User: I have a minibinder of 82 residues, designed against platelet-activating factor acetylhydrolase IB subunit beta from Hemiptera. I'd like to learn which side chains matter.
Target sequence: MNPCASPEMRSDEKDGRWISQHKHNLSETKEREPDVLLIGDSIIHHLQLRPVWAELYEPLHCLNFGISGDKTQNVLWRIQNGELDNIRPKVTCFSYPSFFKVPI
Starting design: SPYSIVPIQFPPGDDTEAQIEIALLLAKKKLSKKNEEKVKKILKIAKKYSQVDLIFDYEKSTLTIDFFDKNGKKAKTYKLKN

Computed backbone of the complex, before any changes:
Amino acid sequence: MNPCASPEMRSDEKDGRWISQHKHNLSETKEREPDVLLIGDSIIHHLQLRPVWAELYEPLHCLNFGISGDKTQNVLWRIQNGELDNIRPKVTCFSYPSFFKVPI
Amino acid sequence: SPYSIVPIQFPPGDDTEAQIEIALLLAKKKLSKKNEEKVKKILKIAKKYSQVDLIFDYEKSTLTIDFFDKNGKKAKTYKLKN
């Protein structure tokens, strides 16, 4: 059995931060109507902290479902457990371990 | 021995099967069977690269798979139209 192939929740954070981030993403699927979904790990998560996020990504109506430290099997679990269910983006980008290159 | 004392483990970081399943889920099962097989073949080379981007454009019905090297340079691109 390949453990990287099996969908899996993360339970390595003792303060419940991962599940809280997942639940926040689920609530965003009910509140937002994004044109672009970005999903992945810390590289995707931190993209929303960069100055280019407000300049290039927010005008495109982007939703950021990056969770820091996620492995591919954790992203797979989140996709199977509601993070795509209530939204109809025009574009979805999955990036691991990286994100869209932004022109400098 | 087929039943070693230490549990059998796959190599760490080999996530090709999960990447394939993610690609199929993001396509919302709209890939043709031919394109599903192409995605499986393409993603088998992912571990030769540092980064993989899967970009689904649902309006154009395209999937772009970009591979990047360790310096962040795009090394290979595949584009599939469904």
How does the starting design sit on the target?

Reply: It uses two surfaces. Its first helix lays Ala18, Glu21, Ile22, Leu25 and Leu26 against target residues such as Thr72, Val75, Leu76, Ile79 and Leu84. Its first strand, around Val52 to Phe56, pairs backbone to backbone with the target strand running through Thr92, Phe94 and Tyr96. Just past that strand, the binder's Tyr58 covers the target's Pro89, Lys90, Val91 and Thr92, and the binder's Glu59 forms a salt bridge with Lys90. These structures and every effect on binding discussed here are computed estimates; none has been tested in the laboratory.

User: Take a mutant with tyrosine in place of Glu17 and aspartate in place of Tyr58. How does it fare?

Reply: It shows a large predicted loss, so the template stays as it is. Glu17, on the first helix, rests on the target's Ala5. Tyr58, in the loop after the strand, packs across Pro89 to Thr92 and hydrogen-bonds to Lys90 and Thr92. The mutant has no reliably modelled placement. Small, charged aspartate probably cannot replace the broad aromatic contact, but the paired replacements leave the blame unassigned.

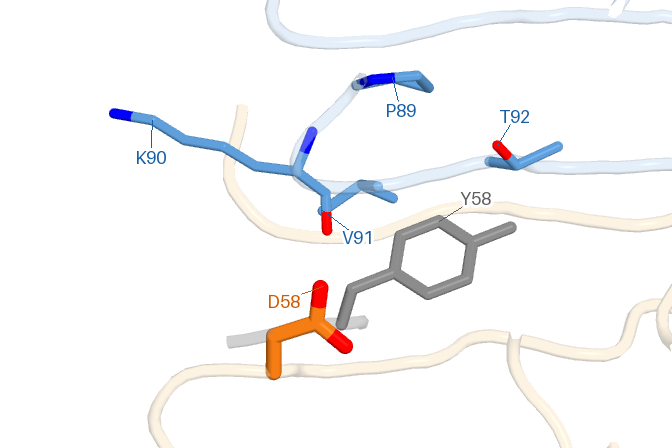
Close-up of aspartate in place of Tyr58, laid onto the earlier design's pose, with the old side chain in gray, the new one in orange and the target's Pro89, Lys90, Val91 and Thr92 in blue. The close-ups each come from a single predicted structure, whose polar contacts are dashed; some don't hold up in repeat predictions, and the text doesn't count them.

User: What about proline in place of Leu26?

Reply: This replacement is predicted to be strongly deleterious, and the template is unchanged. Leu26 sits on the first helix, where its nonpolar side chain packs on the target's Leu84 and Thr92. With proline there, the model gives no trustworthy pose. The likely reason is that proline disrupts helices, and this helix carries much of the interface.

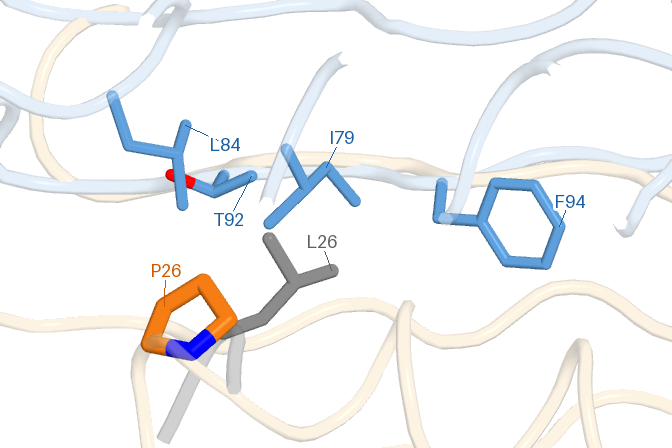
Close-up of proline in place of Leu26, laid onto the earlier design's pose, with the target's Ile79, Leu84, Thr92 and Phe94.

User: And methionine in place of Phe10?

Reply: That is a better predicted binder, by a plain margin, and Met10 joins the template. The contacts do not explain why. Position 10 lies in the loop before the first helix and has no steady contact with the target, either as phenylalanine or as methionine. The one change listed is elsewhere: the binder's Asp53 now also packs on the target's Ser95.

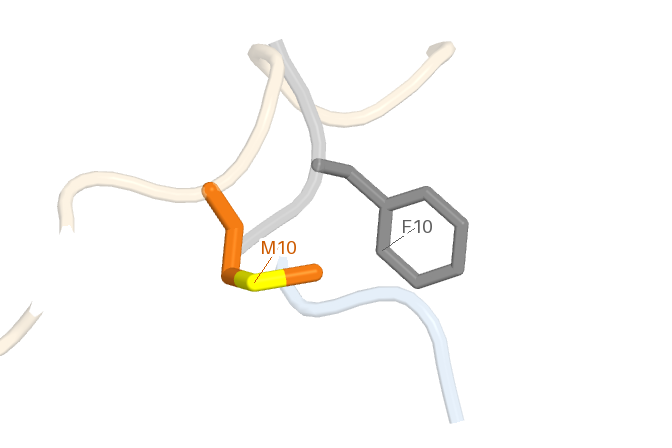
Close-up of methionine in place of Phe10, with the old binder laid onto the new pose; no target residue is close enough to be drawn.

User: With Met10 in the template, try lysine in place of Leu25.

Reply: A large predicted loss follows, so Leu25 stays. This helix residue packs on the target's Ile79 and Gln80, and the lysine mutant has no dependable placement. A plausible reason is that a positive charge is a poor substitute for a nonpolar side chain against Ile79.

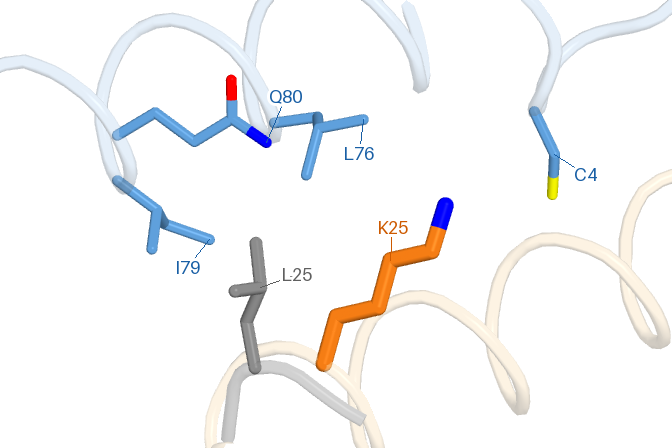
Close-up of lysine in place of Leu25, with the target's Cys4, Leu76, Ile79 and Gln80.

User: Next, asparagine in place of Pro11 together with valine in place of Tyr58?

Reply: The mutant is a far poorer predicted binder, and neither replacement is kept. Pro11, in the loop before the helix, has no steady target contact to lose. Tyr58 has its packing over Pro89 to Thr92 and its hydrogen bonds, and the mutant's pose cannot be relied on. Valine is smaller and lacks both the ring and the hydroxyl, which may well matter, though this pair cannot isolate it.

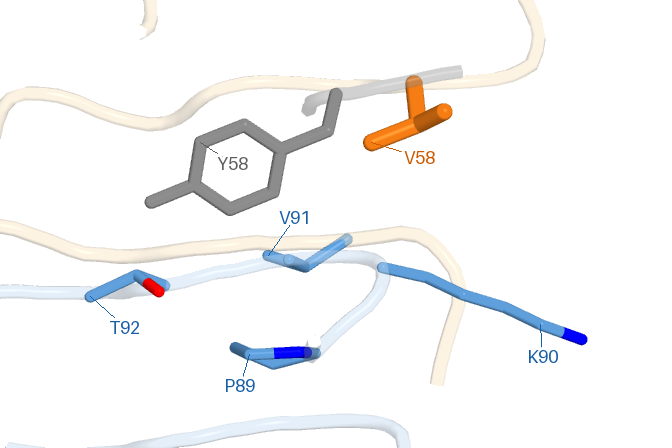
Close-up of valine in place of Tyr58, laid onto the earlier design's pose, with the target's Pro89, Lys90, Val91 and Thr92.

User: How about asparagine in place of Asp14 and arginine in place of Glu21?

Reply: Together they are predicted to be strongly deleterious, and the template holds. Asp14, just before the first helix, hydrogen-bonds through its backbone to the target's Asn2. Glu21, on the helix, packs on the target's Leu76. No confident arrangement emerges for the mutant. Arginine reverses the charge at position 21, which may contribute, but the two effects cannot be separated.

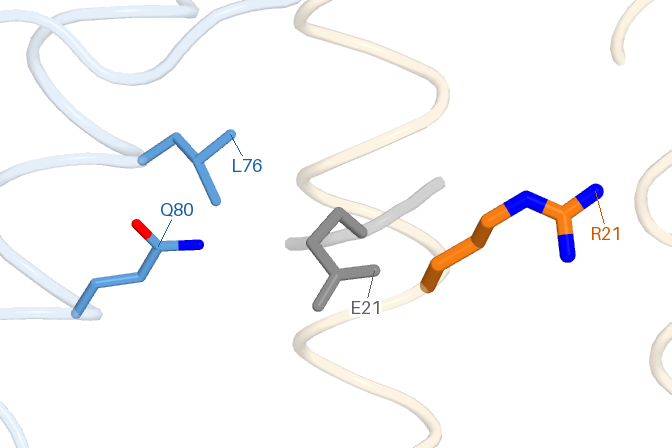
Close-up of arginine in place of Glu21, laid onto the earlier design's pose, with the target's Leu76 and Gln80.

User: Does tryptophan in place of Glu59 change anything?

Reply: Yes, a predicted loss of plain size, so Glu59 remains. In the current template this loop residue packs on the target's Lys90, and the tryptophan packs on the same lysine. The contacts therefore do not account for the drop.

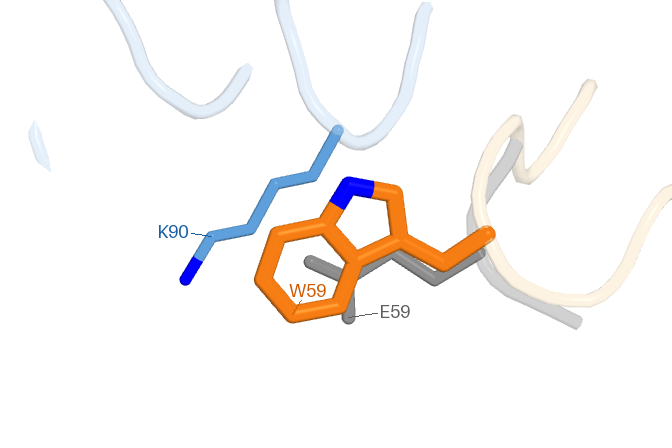
Close-up of tryptophan in place of Glu59, with the target's Lys90.

User: Then consider arginine in place of Gln51 with leucine in place of Glu59.

Reply: This mutant brings a plain predicted gain, and both replacements enter the template. On the strand, Gln51 only hydrogen-bonds to the target's Ser95. Arg51 keeps a bond there, adds a salt bridge with the target's Asp41, and packs on Ile43, Tyr96 and Pro97. Leu59 still packs on Lys90, as Glu59 did. Arginine's length and positive charge plausibly help it reach these partners, but the gain belongs to the pair.

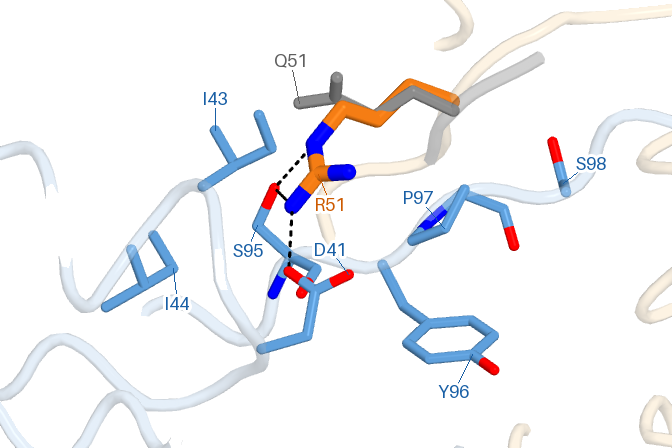
Close-up of arginine in place of Gln51, with the target's Asp41, Ile43, Ile44, Ser95, Tyr96, Pro97 and Ser98.

User: From that template, what do asparagine in place of Ser4 and phenylalanine in place of Leu54 do?

Reply: They produce a large predicted loss and are not carried forward. Ser4, near the binder's start, only grazes the target's Ile104, and Asn4 loses even that. Leu54, in the strand, packs on the target's Phe94 and pairs with its backbone; Phe54 does both as well. So the listed contacts do not explain so large a drop, nor say which replacement causes it.

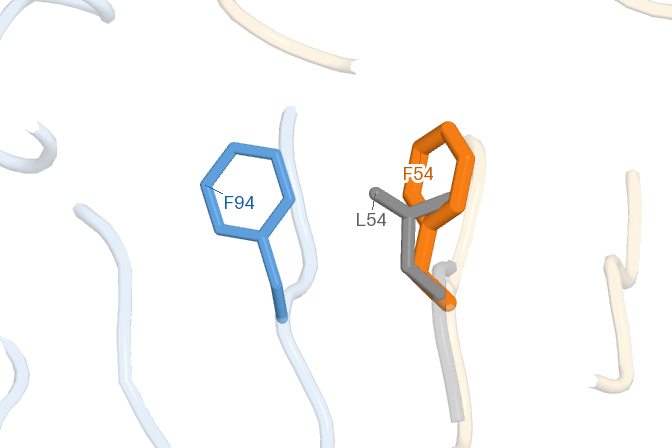
Close-up of phenylalanine in place of Leu54, with the target's Phe94.

User: And lysine in place of Ser4 by itself?

Reply: It is a poorer predicted binder, plainly though not drastically, so Ser4 stays. The slight touch on the target's Ile104 disappears, while the binder's Leu25 gains packing on Gln80. Those small shifts give no clear reason for the loss.

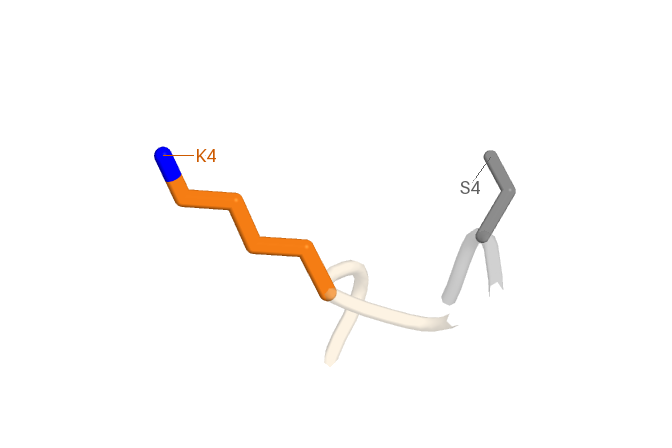
Close-up of lysine in place of Ser4, with the old binder laid onto the new pose; no target residue is close enough to be drawn.

User: What if aspartate goes in place of Ser50?

Reply: The predicted loss is large, and the template keeps its serine. Ser50 lies at the start of the strand, where its backbone pairs with that of the target's Ser98. In the mutant the binder adopts a different pose and Asp50 has no steady target contact. Losing that pairing probably contributes, perhaps because a charged side chain is less welcome here than a small neutral one.

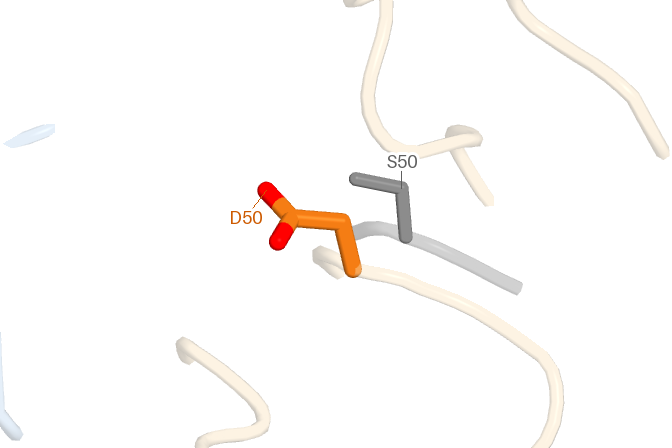
Close-up of aspartate in place of Ser50, with the old binder laid onto the new pose; no target residue is close enough to be drawn.

User: How does histidine in place of Asp14 do?

Reply: It is predicted to be deleterious, to a plain degree, and Asp14 is retained. The backbone hydrogen bond to the target's Asn2 is gone, and His14 packs on the target's Cys4 instead. Nearby, the binder's Asp15 loses its packing on Thr72, while Gln19 and Val52 gain contact with Tyr96. On balance, the new contacts do not seem to make up for those lost.

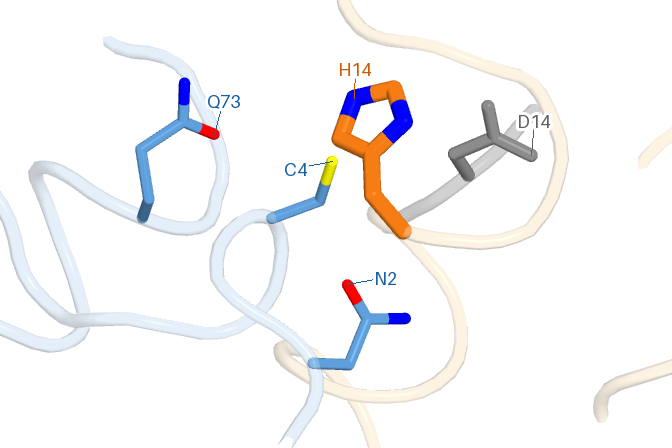
Close-up of histidine in place of Asp14, with the target's Asn2, Cys4 and Gln73.

User: Now tryptophan in place of Glu21.

Reply: That is a far poorer predicted binder, so Glu21 stays. Both side chains pack on the target's Leu76, but with tryptophan the whole pose shifts. Ala46, Tyr49 and Ser50 of the binder then lose their backbone hydrogen bonds to the target's Ser98. Tryptophan's bulk may be what displaces the binder.

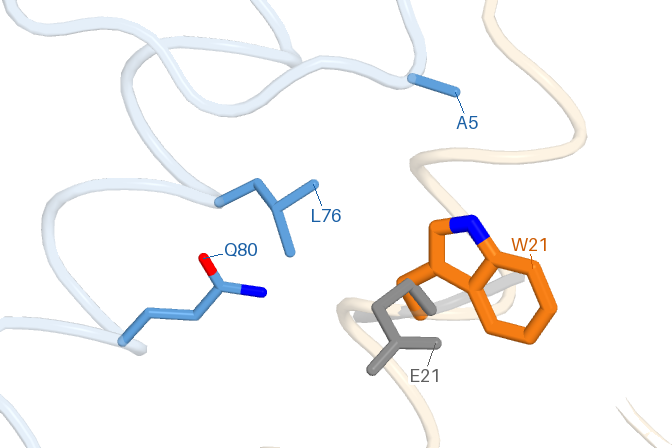
Close-up of tryptophan in place of Glu21, with the target's Ala5, Leu76 and Gln80.

User: Leucine in place of Gln19?

Reply: A plain predicted gain, and Leu19 is carried forward. Gln19, on the helix, makes only a glancing contact with the target's Thr72, whereas Leu19 packs on Phe94. A nonpolar side chain likely suits that aromatic ring better. The binder's Glu17 also gains a hydrogen bond to Asn2, although Asp15 loses its bond to Thr72 and Asp53 its packing on Cys93.

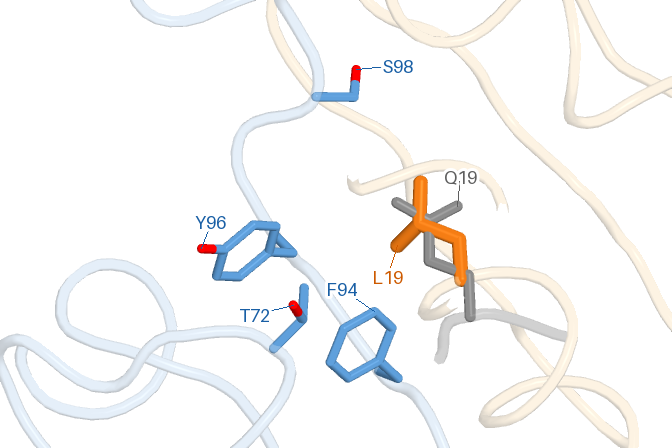
Close-up of leucine in place of Gln19, with the target's Thr72, Phe94, Tyr96 and Ser98.

User: With Leu19 in place, test isoleucine in place of Tyr58.

Reply: It is predicted to be strongly deleterious, and the tyrosine stays. Ile58 keeps the backbone pairing with the target's Lys90 and still packs on that residue. It loses the packing on Pro89, Val91 and Thr92, along with the hydrogen bond to Thr92. This mutant isolates the position, and suggests that a nonpolar side chain without tyrosine's ring and hydroxyl is not enough.

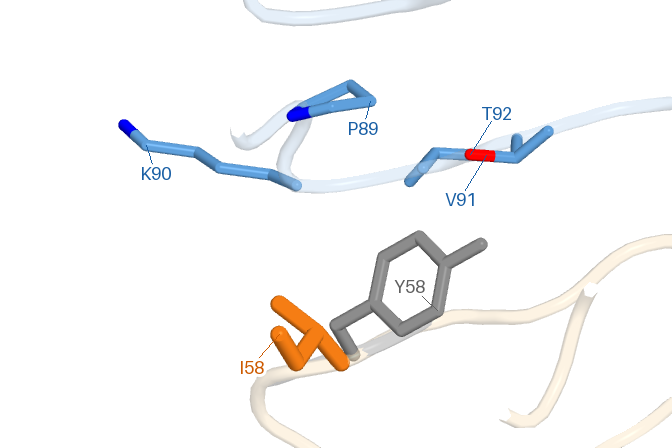
Close-up of isoleucine in place of Tyr58, with the target's Pro89, Lys90, Val91 and Thr92.

User: And glutamine in place of Glu17?

Reply: There is a plain predicted loss, so the template keeps Glu17. The glutamate hydrogen-bonds to the target's Asn2 and packs on Ala5; Gln17 loses the bond and merely skims Ala5. The binder's Ala18 also lets go of Ala5, though Leu26 gains packing on Ile79 and Leu84. The two side chains are close in size, so the missing negative charge may be what matters.

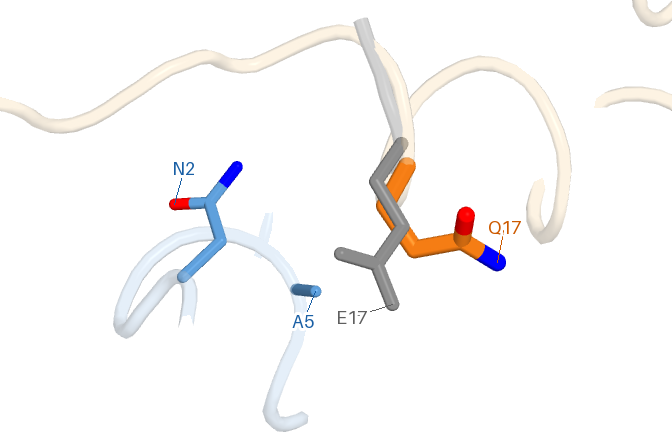
Close-up of glutamine in place of Glu17, with the target's Asn2 and Ala5.

User: Which design is the best overall, then?

Reply: The template with Met10, Leu19, Arg51 and Leu59 is, and it is a far better predicted binder than the starting design. Its modelled pose is confident.
Final design: SPYSIVPIQMPPGDDTEALIEIALLLAKKKLSKKNEEKVKKILKIAKKYSRVDLIFDYLKSTLTIDFFDKNGKKAKTYKLKN

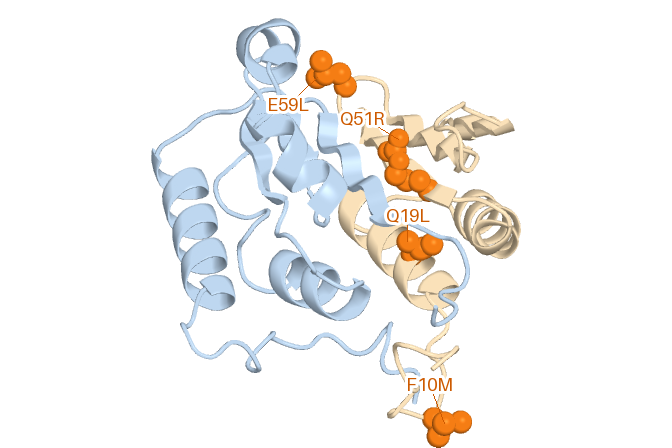
The whole final complex, with the target in pale blue, the binder in pale orange and the side chains that differ from the start as orange spheres.

User: So what does this target want from a binder?

Reply: The predictions favor a nonpolar helix face. Leu25 against the target's Ile79 and Gln80 should not become lysine, Leu26 should not become proline, and leucine at position 19 suits Phe94. At the edge of that face, Glu17 is best kept for Asn2 and Ala5, and Glu21 should not become bulky tryptophan. Asp14 is preferred to histidine.

The strand needs its backbone pairing with the target's Thr92 to Ser98, so aspartate at position 50 is best avoided. Arginine at position 51 looks useful beside Ser95, Tyr96 and Pro97, but it arrives together with Leu59, so its own share is unknown. At position 59, tryptophan is disfavored.

Tyr58 is the clearest single demand: an aromatic ring with a hydroxyl, covering Pro89 to Thr92. Every mutant that loses it falls far behind, and isoleucine shows this without a second replacement.

Some lessons stay open. Methionine at position 10 helps and lysine at position 4 hurts for reasons the contacts do not show, and the loss with Phe54 is tied to a change at position 4. One blemish also remains in the final model: the binder's Lys28 sits near the target's Arg88, a pairing of like charges that is generally unfavorable.